Recognition of a pentapeptide repeat protein by a nanobody

A protein surface that mixes greasy side chains with charged ones poses two problems at once. A binder must cover the nonpolar atoms closely, and it must compensate any polar group that it deprives of water. The site in this case, on a pentapeptide repeat-containing protein from Nostocales, was such a surface, with methionine, leucine, phenylalanine and isoleucine lying in loops among carboxylates and amides.

The target sequence, possibly one domain of the protein, was: MQAAEFSNANMELTNFTGADLRGAILSASVMTKSNLHKADLTNAMVDQVNLTGADLSDAVLKEALLFRATFNNVNITGADFTDAILDKAQIKELCQKASGVNSKTNVETRNSLGCR

The starting binder, a nanobody of 126 residues, was: QVQLQESGGGLVQAGGSLTLSCAVSGLNSDYWIEGWFRQAPGKEREFVAAIFAAYGLTYYTDSVKGRFTISRDNAKNTVFLQMNSLKPEDTAVYYCAARGFRFGFRSFVTGSDAYWGQGTQVTVSS

Predicted structure:
């Protein structure tokens, strides 16, 4: 799996379980129903990505760029969003779903998003 | 192949203004963070300001907030630092720096893994 250049790609239903996607460029790709369980997206460019129905459980998204990504029906249990670049509406939406603790970083998903 | 060239430094009286420019070339298709650091004699180089122009994100060290503004002219590939209300403590060599987003936006303040210009002297007299 090439981590560097996936912009505008159709990656629906793709299995990225445990993948090292640090610094990957995923901008404007389709990742609907993809499996990103335990994937490492640290510093990844995930802007404008359609993540509808994706599994982000236990993923690490530290400092990931997420502007205009869509999170409809996404599983974020245990995901670590520390310092992720999200807008206010995205944080509000994700906080309604946030639960769990990341198994690698030991960070609570709610704390990583700054939920009340 | 990334090259950064600063200009616009000089001598200015306290309360005055200067605009620094950084001509940038050789950037690949990655997303880039660009910014300014400064180093006064006998002190460590310190972060001043950063811009991630793709989404209009800017970030400043506390001592320059409200006085300095970073901007970018994408057509000219030039980063600017507008410095207003200058104080003698702003006297330093100012360095332009660039780094890929994949090394982290917030950690840009460390200067690690950055490309650097040669610097331009700013001297603020009392």
């Amino acid at each position: 799996m090439q981590a560097a250049e996936f912009s505008n790609a159709n990656m629906e239903l793709t299995n990225f379980t445990g993948a090292d996607l640090r610094g990957a460029i995923l901008s404007a790709s389709v990742m609907t129903k993809s499996n990103l369980h335990k994937a490492d997206l640290t510093n990844a460019m995930v802007d404008q990505v359609n993540l509808t129905g994706a599994d982000l459980s236990d993923a690490v998204l530290k400092e990931a760029l997420l502007f205009r990504a869509t999170f409809n029906n996404v599983n974020i249990t245990g995901a670590d969003f520390t310092d992720a670049i999200l807008d206010k509406a995205q944080i509000k939406e994700l906080c309604q779903k946030a639960s769990g603790v990341n198994s690698k970083t030991n960070v609570e998903t709610r704390n990583s998003l700054g939920c009340r | 192949q990334v090259q950064l060239q600063e200009s616009g430094g000089g001598l200015v009286q306290a309360g005055g203004s200067l605009t620094l420019s950084c001509a940038v070339s050789g950037l690949n298709s990655d997303y880039w963070i660009e910014g300014w650091f400064r180093q006064a004699p006998g002190k460590e180089r310190e972060f001043v300001a950063a811009i991630f122009a793709a989404y209009g994100l800017t970030y400043y060290t506390d001592s320059v907030k409200g006085r300095f503004t970073i901007s970018r002219d994408n057509a000219k590939n030039t980063v600017f630092l507008q410095m207003n209300s200058l104080k003698p403590e702003d006297t330093a060599v100012y360095y332009c720096a660039a780094r890929g987003f994949r090394f982290g936006f917030r950690s840009f303040v460390t200067g690690s893994d950055a490309y650097w210009g040669q610097g331009t002297q700013v001297t603020v007299s009392s």

Residues were numbered sequentially along each chain, without an antibody numbering scheme. All structures and all effects of sequence changes were inferred from computation, and none was measured. Each step altered the best design so far, called the parent sequence.

At the outset, the binder's Tyr31 in CDR1 lay against the target's Met45 and Leu65 and hydrogen bonded to Asp47. In CDR2, Phe52, Tyr55 and Leu57 together covered the target's Leu65, Phe67 and Ile85, and Tyr55 hydrogen bonded to Asp47 and Gln48. In CDR3, Phe101 met Met45, Leu65 and Ile85, Arg102 met Gly23 and Asn43, Phe105 touched Ile85, and Arg106 formed a salt bridge with Asp83. Throughout, the changed residues belonged to the binder and their contact partners to the target.

The first step combined p.Phe52Leu, p.Leu57Ile and p.Asp113Ala, and the predicted effect on binding was an increase. Leu52 still rested on Leu65, so a ring appeared unnecessary there. Ile57 kept Phe67 but gave up Ile85, and position 113 in CDR3 had no steady contact in either form. Elsewhere, the binder's Tyr55 reached Arg68, and the backbones of Phe105 and Arg106 gained hydrogen bonds to Glu63, although Phe105 left Ile85. These new bonds may have anchored CDR3. All three changes were carried forward.

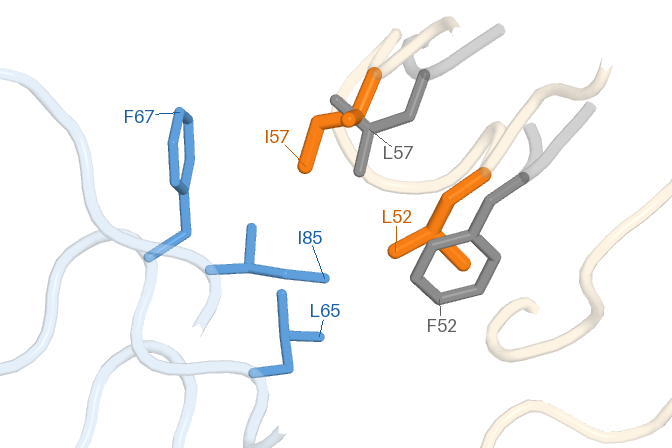
The p.Leu57Ile and p.Phe52Leu changes, with old side chains in gray, new ones in orange, and the target's Leu65, Phe67 and Ile85 in blue. Throughout, dashed lines are the polar contacts of just the one model drawn; the description keeps to bonds found in a majority of the models.

The binder bearing p.Tyr31Phe, p.Gly104Lys and p.Arg106Ser was predicted to hold the target far less well than the parent sequence. It could not be placed with confidence, so only the old contacts offered clues. Phenylalanine lacked the hydroxyl with which Tyr31 could bond to Asp47, and serine could not replace the salt bridge to Asp83. Lysine also added bulk where Gly104 had grazed Asn43 and Glu63.

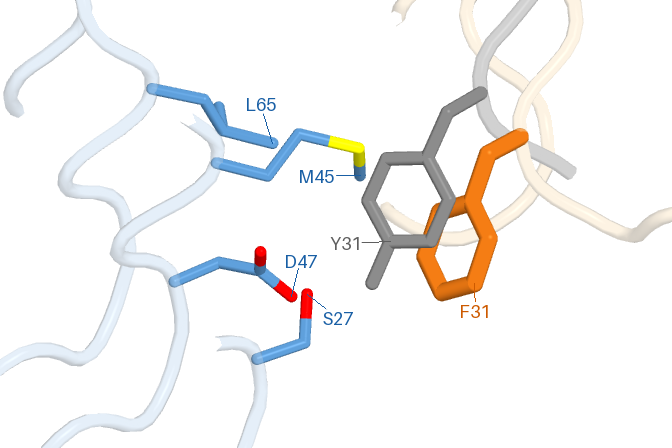
The p.Tyr31Phe change near the target's Met45, Asp47 and Leu65.

Together, p.Arg102Trp, p.Phe103Thr and p.Arg106Asn were unfavorable for predicted binding. The binder shifted, and Trp102, bonded to the Glu63 backbone, took over Met45, Leu65 and Ile85 from Phe101. Thr103 made a backbone hydrogen bond to Asn43, as Arg102 had done, while the contact of Phe103 with Met1 disappeared. Asn106 offered neutral hydrogen bonds to Glu63 and Asp83 in place of the salt bridge. One ring thus seemed to displace another without enlarging the covered patch.

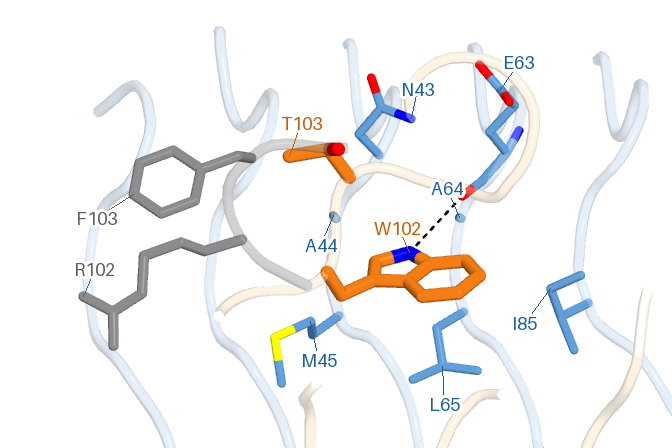
The p.Arg102Trp and p.Phe103Thr changes near the target's Asn43, Met45, Leu65 and Ile85, with the old binder laid onto the new pose.

With p.Tyr31Phe, p.Leu52Ile and p.Arg102Gly, computed binding strength seemed far lower than for the parent sequence. No reliable arrangement emerged. The hydroxyl facing Asp47 was again missing, a branch next to the backbone altered the side chain that had met Leu65, and glycine left nothing of the arginine side chain beside Gly23. Any of these could have contributed.

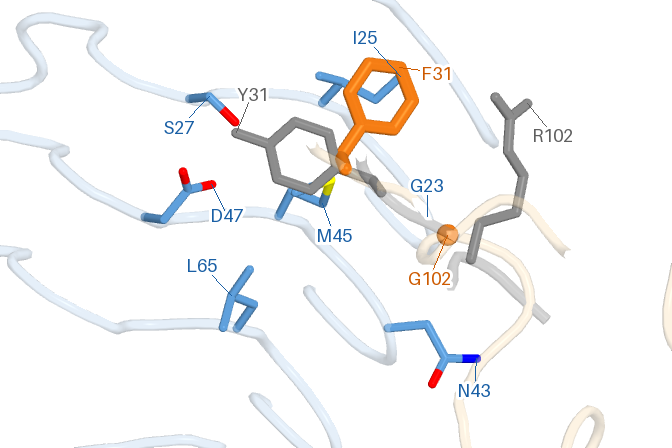
The p.Tyr31Phe and p.Arg102Gly changes near the target's Gly23, Asn43, Met45 and Asp47.

The variant assessed next carried p.Leu52Pro and p.Arg106Asn, and its predicted binding was much weaker than that of the parent sequence. Pro52 lost Leu65, and Asn106 again traded the salt bridge for hydrogen bonds. The binder's Tyr31, although unchanged, moved off Asp47 and Leu65 and onto Ile25. Proline, with its constrained backbone, may have disturbed the neighboring loop as well as its own.

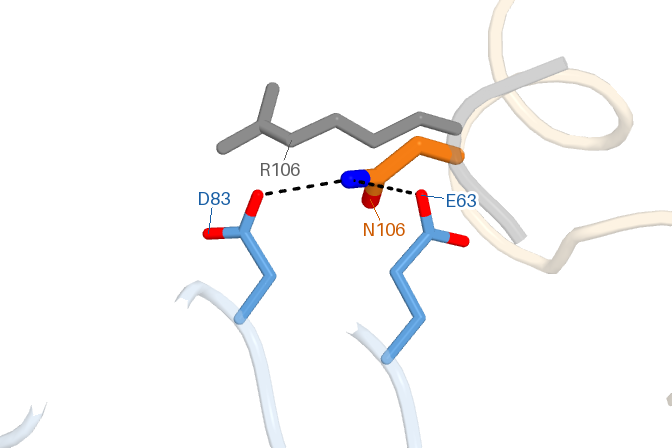
The p.Arg106Asn change beside the target's Glu63 and Asp83.

Compared with the parent sequence, p.Tyr31Leu, p.Tyr55Phe and p.Phe105Asn produced far looser binding in the prediction. The complex was too uncertain to read. Neither leucine nor phenylalanine had a side chain able to hydrogen bond, so Asp47 stood to lose both tyrosine partners, and Gln48 one. Residue 105 had bonded to Glu63 through its backbone, which asparagine could in principle still do.

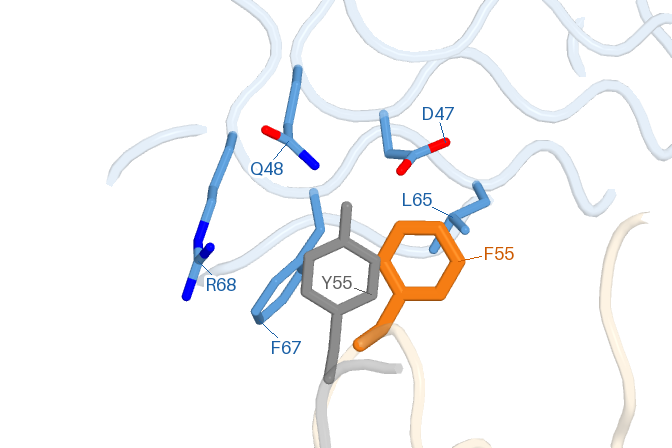
The p.Tyr55Phe change near the target's Asp47, Gln48 and Phe67, with the variant laid onto the earlier pose.

For p.Tyr55Asp, p.Phe101Ser and p.Arg106Lys, the computed effect on binding was a large decrease. No trustworthy pose was found. Aspartate would have brought a negative charge close to Asp47, and serine was too small and polar to cover Met45, Leu65 and Ile85. Lysine preserved the charge at position 106, but its merit could not be judged in this company.

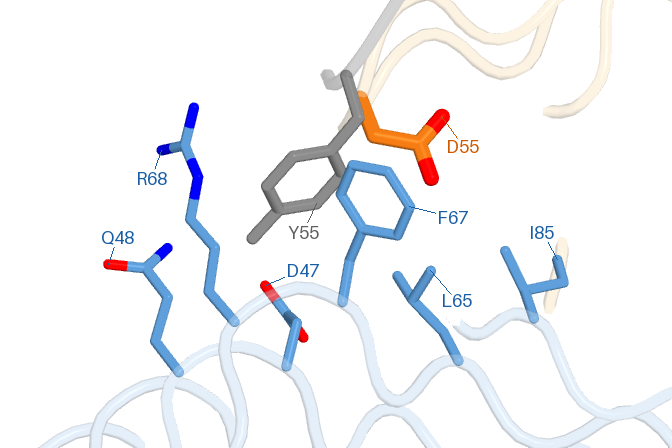
The p.Tyr55Asp change near the target's Asp47, Gln48 and Leu65, with the variant laid onto the earlier pose.

A binder with p.Tyr31Thr and p.Phe101Tyr was expected to adhere far less well than the parent sequence. The short Thr31 retained only Met45, losing Asp47 and Leu65. Tyr101 hydrogen bonded to the Glu63 backbone and kept Leu65 and Ile85, but left Met45, while the binder's Arg106 lost its backbone bond to Glu63. The new hydrogen bond apparently did not repay these losses.

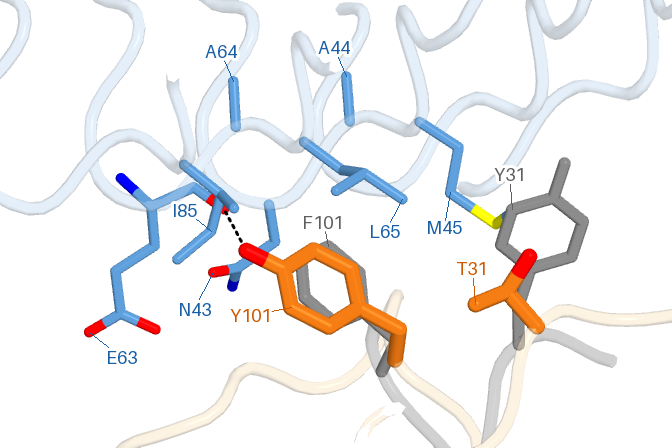
The p.Phe101Tyr and p.Tyr31Thr changes near the target's Met45, Glu63, Leu65 and Ile85.

The pair p.Tyr55Val and p.Phe101Val was strongly unfavorable for modelled binding. The binder had no dependable position on the target. Both old rings had spanned several residues, including Leu65, and valine probably lacked the reach to do so despite being nonpolar. It also could not supply the hydrogen bonds of Tyr55.

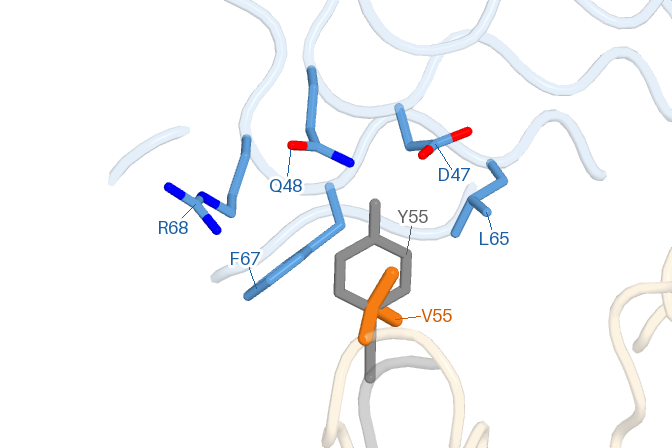
The p.Tyr55Val change near the target's Asp47, Gln48, Leu65 and Phe67.

After p.Asp30Asn, p.Ala54Ile and p.Val109Leu, one in each CDR, predicted binding strength appeared higher than for the parent sequence. None of these positions touched the target steadily before or after. However, the binder's Phe101 gained contact with Ala64, and Phe105 with Glu63 and Asp83. An indirect effect on loop shape was plausible, though the contacts did not reveal which change mattered. All three entered the parent sequence.

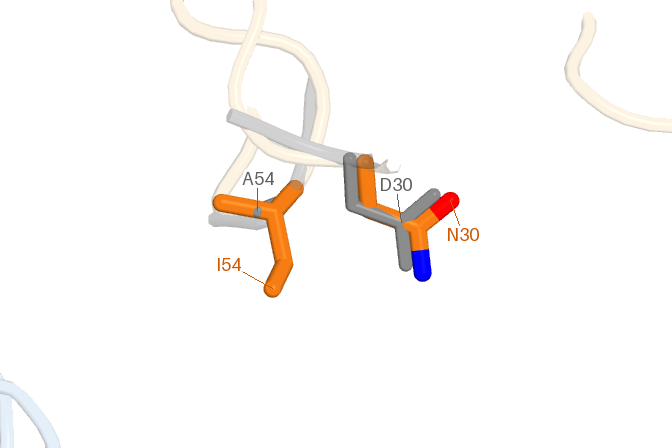
The p.Asp30Asn and p.Ala54Ile changes, with no target residue close enough to be drawn.

The following step examined p.Gly100Pro with p.Phe105Leu, and computed binding was stronger than that of the parent sequence. Leu105 kept the backbone hydrogen bond to Glu63 but shed the packing that the ring had made against Glu63, Asp83 and Ile85. Position 100 had no steady contact in either form, so the contacts did not explain the gain. Replacing flexible glycine with proline may have steadied CDR3 just before Phe101. Both changes were retained.

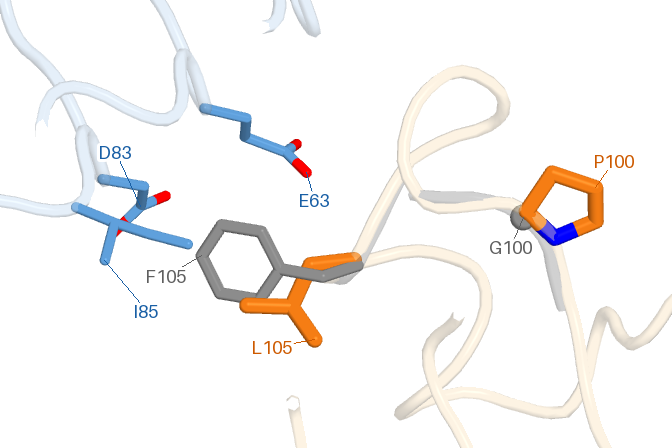
The p.Phe105Leu and p.Gly100Pro changes, with the target's Glu63, Asp83 and Ile85.

Relative to this parent sequence, p.Phe101Trp, p.Phe103Val and p.Leu105His gave much looser predicted binding. Trp101 met the same three nonpolar residues as phenylalanine, Val103 gained a backbone hydrogen bond to Asn43, and His105 restored packing on Glu63, Asp83 and Ile85. The binder's Arg102 moved from Gly23 to Ile25. Little here accounted for so large a loss, which showed that additional contacts need not mean a better predicted fit.

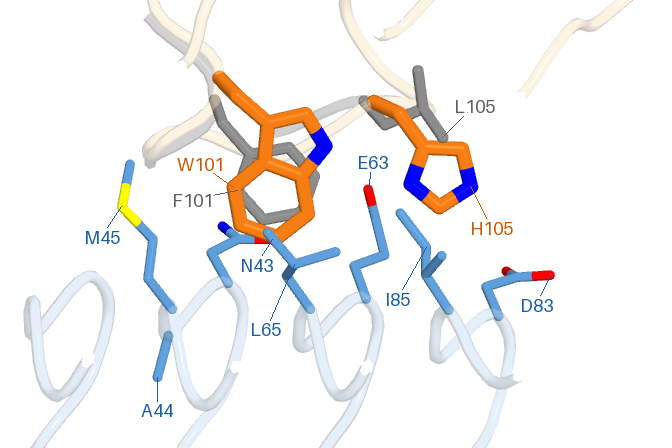
The p.Phe101Trp and p.Leu105His changes near the target's Met45, Glu63, Leu65 and Ile85.

With p.Leu52Arg, p.Tyr55Leu and p.Arg102Lys, the predicted effect was a steep fall in binding. The pose was left unresolved. Arginine would have set a charge against the nonpolar Leu65, and leucine could not reproduce the bonds of Tyr55 to Asp47 and Gln48. Lysine in place of the arginine beside Gly23 was chemically milder, but its effect was not separable.

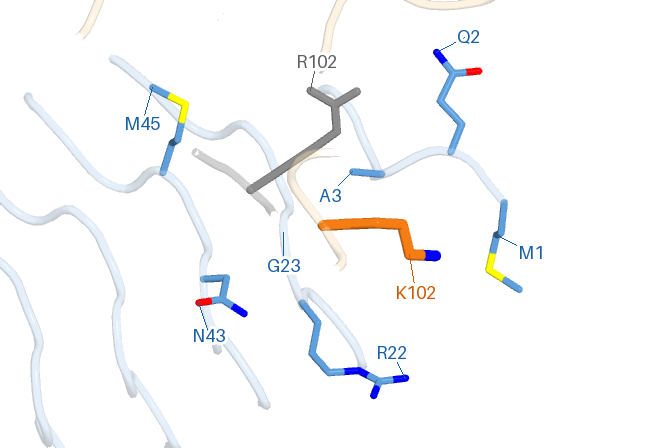
The p.Arg102Lys change near the target's Gly23 and Asn43.

The binder carrying p.Leu52Gln, p.Tyr59Leu and p.Leu105Arg was computed to cling far less well than the parent sequence. It adopted no credible pose. Glutamine made the partner of Leu65 polar, and leucine removed a CDR2 ring that had only brushed Ile85. Arginine at position 105 might have seemed suited to the nearby Glu63 and Asp83, but any benefit was invisible in this combination.

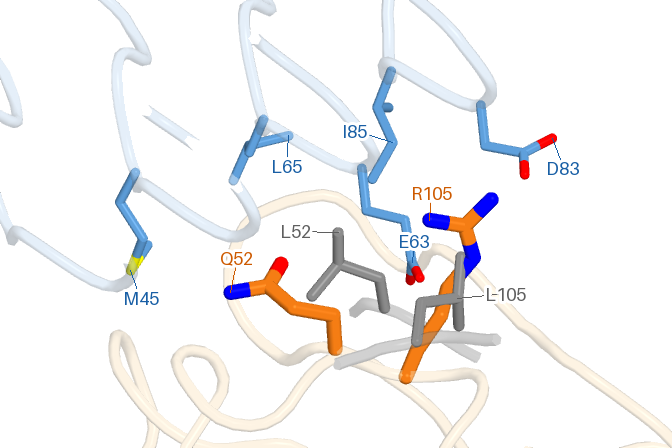
The p.Leu105Arg and p.Leu52Gln changes near the target's Glu63, Leu65 and Asp83.

Taken together, p.Ser29Phe and p.Glu34Met were about neutral for predicted binding. Neither CDR1 position made steady contact before or after, so the added nonpolar surface presumably had nothing on the target to cover. The parent sequence stayed as it was.

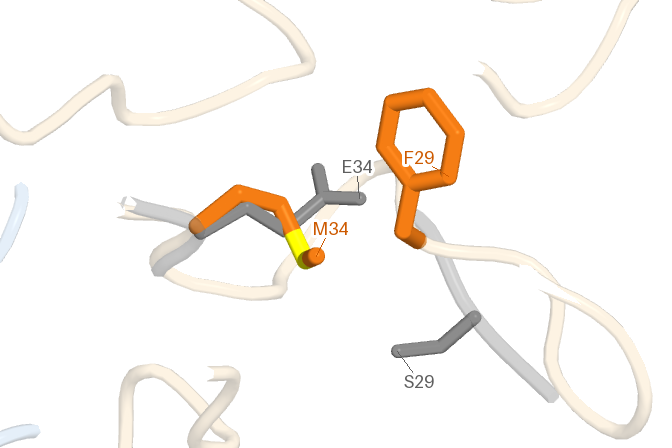
The p.Ser29Phe and p.Glu34Met changes, with the old binder laid onto the new pose and no target residue near enough to be drawn.

For p.Tyr31Leu, p.Tyr59Trp and p.Phe101Tyr, modelled binding strength seemed far below that of the parent sequence. Leu31 held only Met45, as threonine had, and Tyr101 again gave up Met45 while bonding to the Glu63 backbone. Trp59 reached Ile85 no better than tyrosine. The recurring pattern suggested that both original rings suited the area around Met45, although their roles remained entangled.

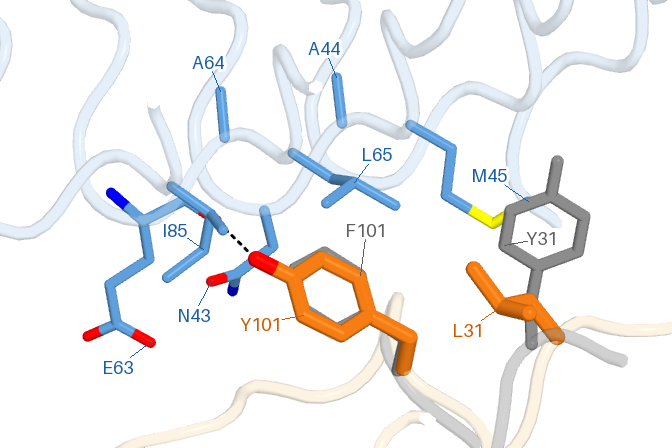
The p.Phe101Tyr and p.Tyr31Leu changes near the target's Met45, Glu63 and Leu65.

In the variant with p.Tyr55Ala and p.Phe103Asn, predicted binding was far weaker than in the parent sequence. Ala55 touched only Leu65, abandoning Asp47, Gln48, Phe67 and Arg68. Asn103 lost no more than a marginal contact with Asn43, which made removal of the tyrosine the likelier cause.

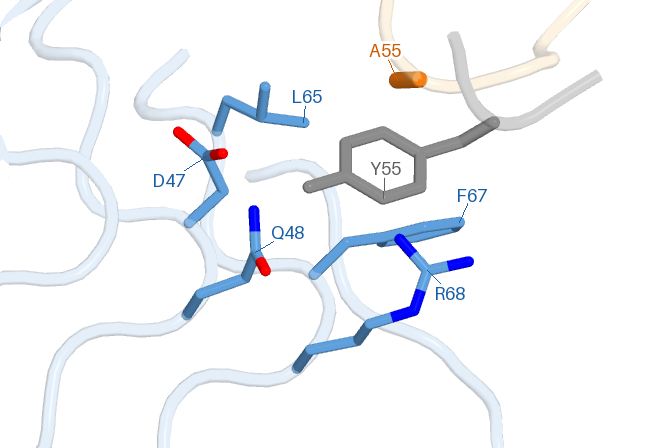
The p.Tyr55Ala change near the target's Asp47, Gln48, Leu65, Phe67 and Arg68.

Introducing p.Tyr31His and p.Tyr55Gln produced looser computed binding than the parent sequence showed. Both new side chains could form hydrogen bonds, yet neither bonded to Asp47. His31 lay on Ile25 and Met45, Gln55 kept only Leu65, and the binder's Leu52 lost Leu65. Polarity alone appeared insufficient without the length and flat surface of tyrosine.

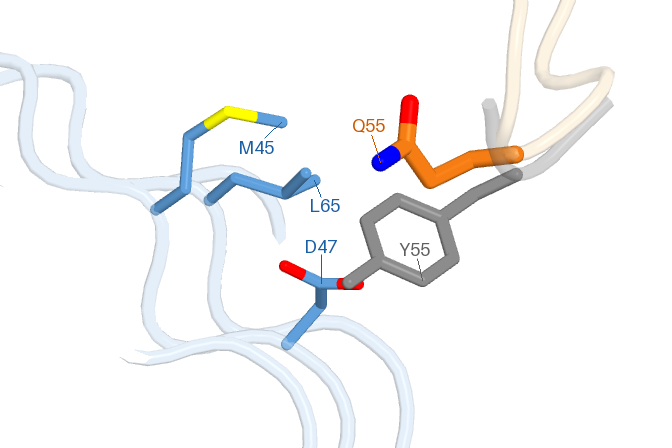
The p.Tyr55Gln change near the target's Met45, Asp47 and Leu65, with the old binder laid onto the new pose.

The best design overall therefore carried p.Asp30Asn, p.Phe52Leu, p.Ala54Ile, p.Leu57Ile, p.Gly100Pro, p.Phe105Leu, p.Val109Leu and p.Asp113Ala. It was predicted to bind far better than the starting nanobody, and its interface was modelled with confidence.

Its sequence was: QVQLQESGGGLVQAGGSLTLSCAVSGLNSNYWIEGWFRQAPGKEREFVAAILAIYGITYYTDSVKGRFTISRDNAKNTVFLQMNSLKPEDTAVYYCAARPFRFGLRSFLTGSAAYWGQGTQVTVSS

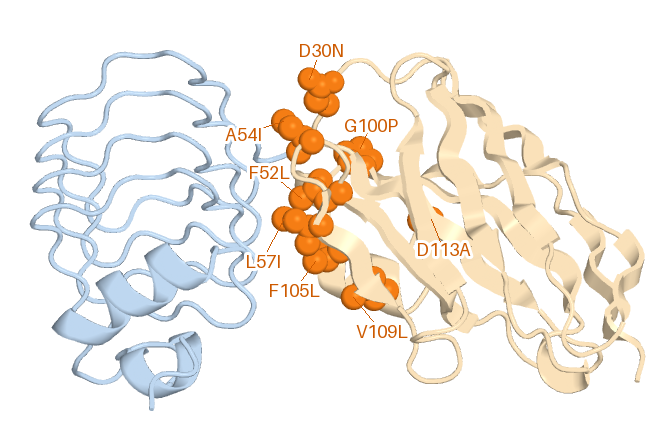
The whole final complex, with the target in pale blue, the binder in pale orange and the side chains that differ from the start as orange spheres.

The predictions favored a binder that surrounded the target's Leu65 with nonpolar surface while satisfying the neighboring carboxylates. Tyr31 and Tyr55 did both, packing with their rings and hydrogen bonding to Asp47, and Phe101 spanned Met45, Leu65 and Ile85. Leucine at 52 and isoleucine at 57 served against Leu65 and Phe67. Arg102 lay on Gly23, Arg106 paired with Asp83, and the backbone at 105 and 106 bonded to Glu63, with no ring needed at 105.

The predictions disfavored every variant that replaced Tyr31, Tyr55, Phe101, Arg102 or Arg106, as well as those that put proline, isoleucine or a polar side chain at 52. Because changes always came in groups, these preferences remained inferences. The favored course was to preserve the three central rings and the salt bridge, and to seek gains through modest nonpolar exchanges and changes to the loop residues around them.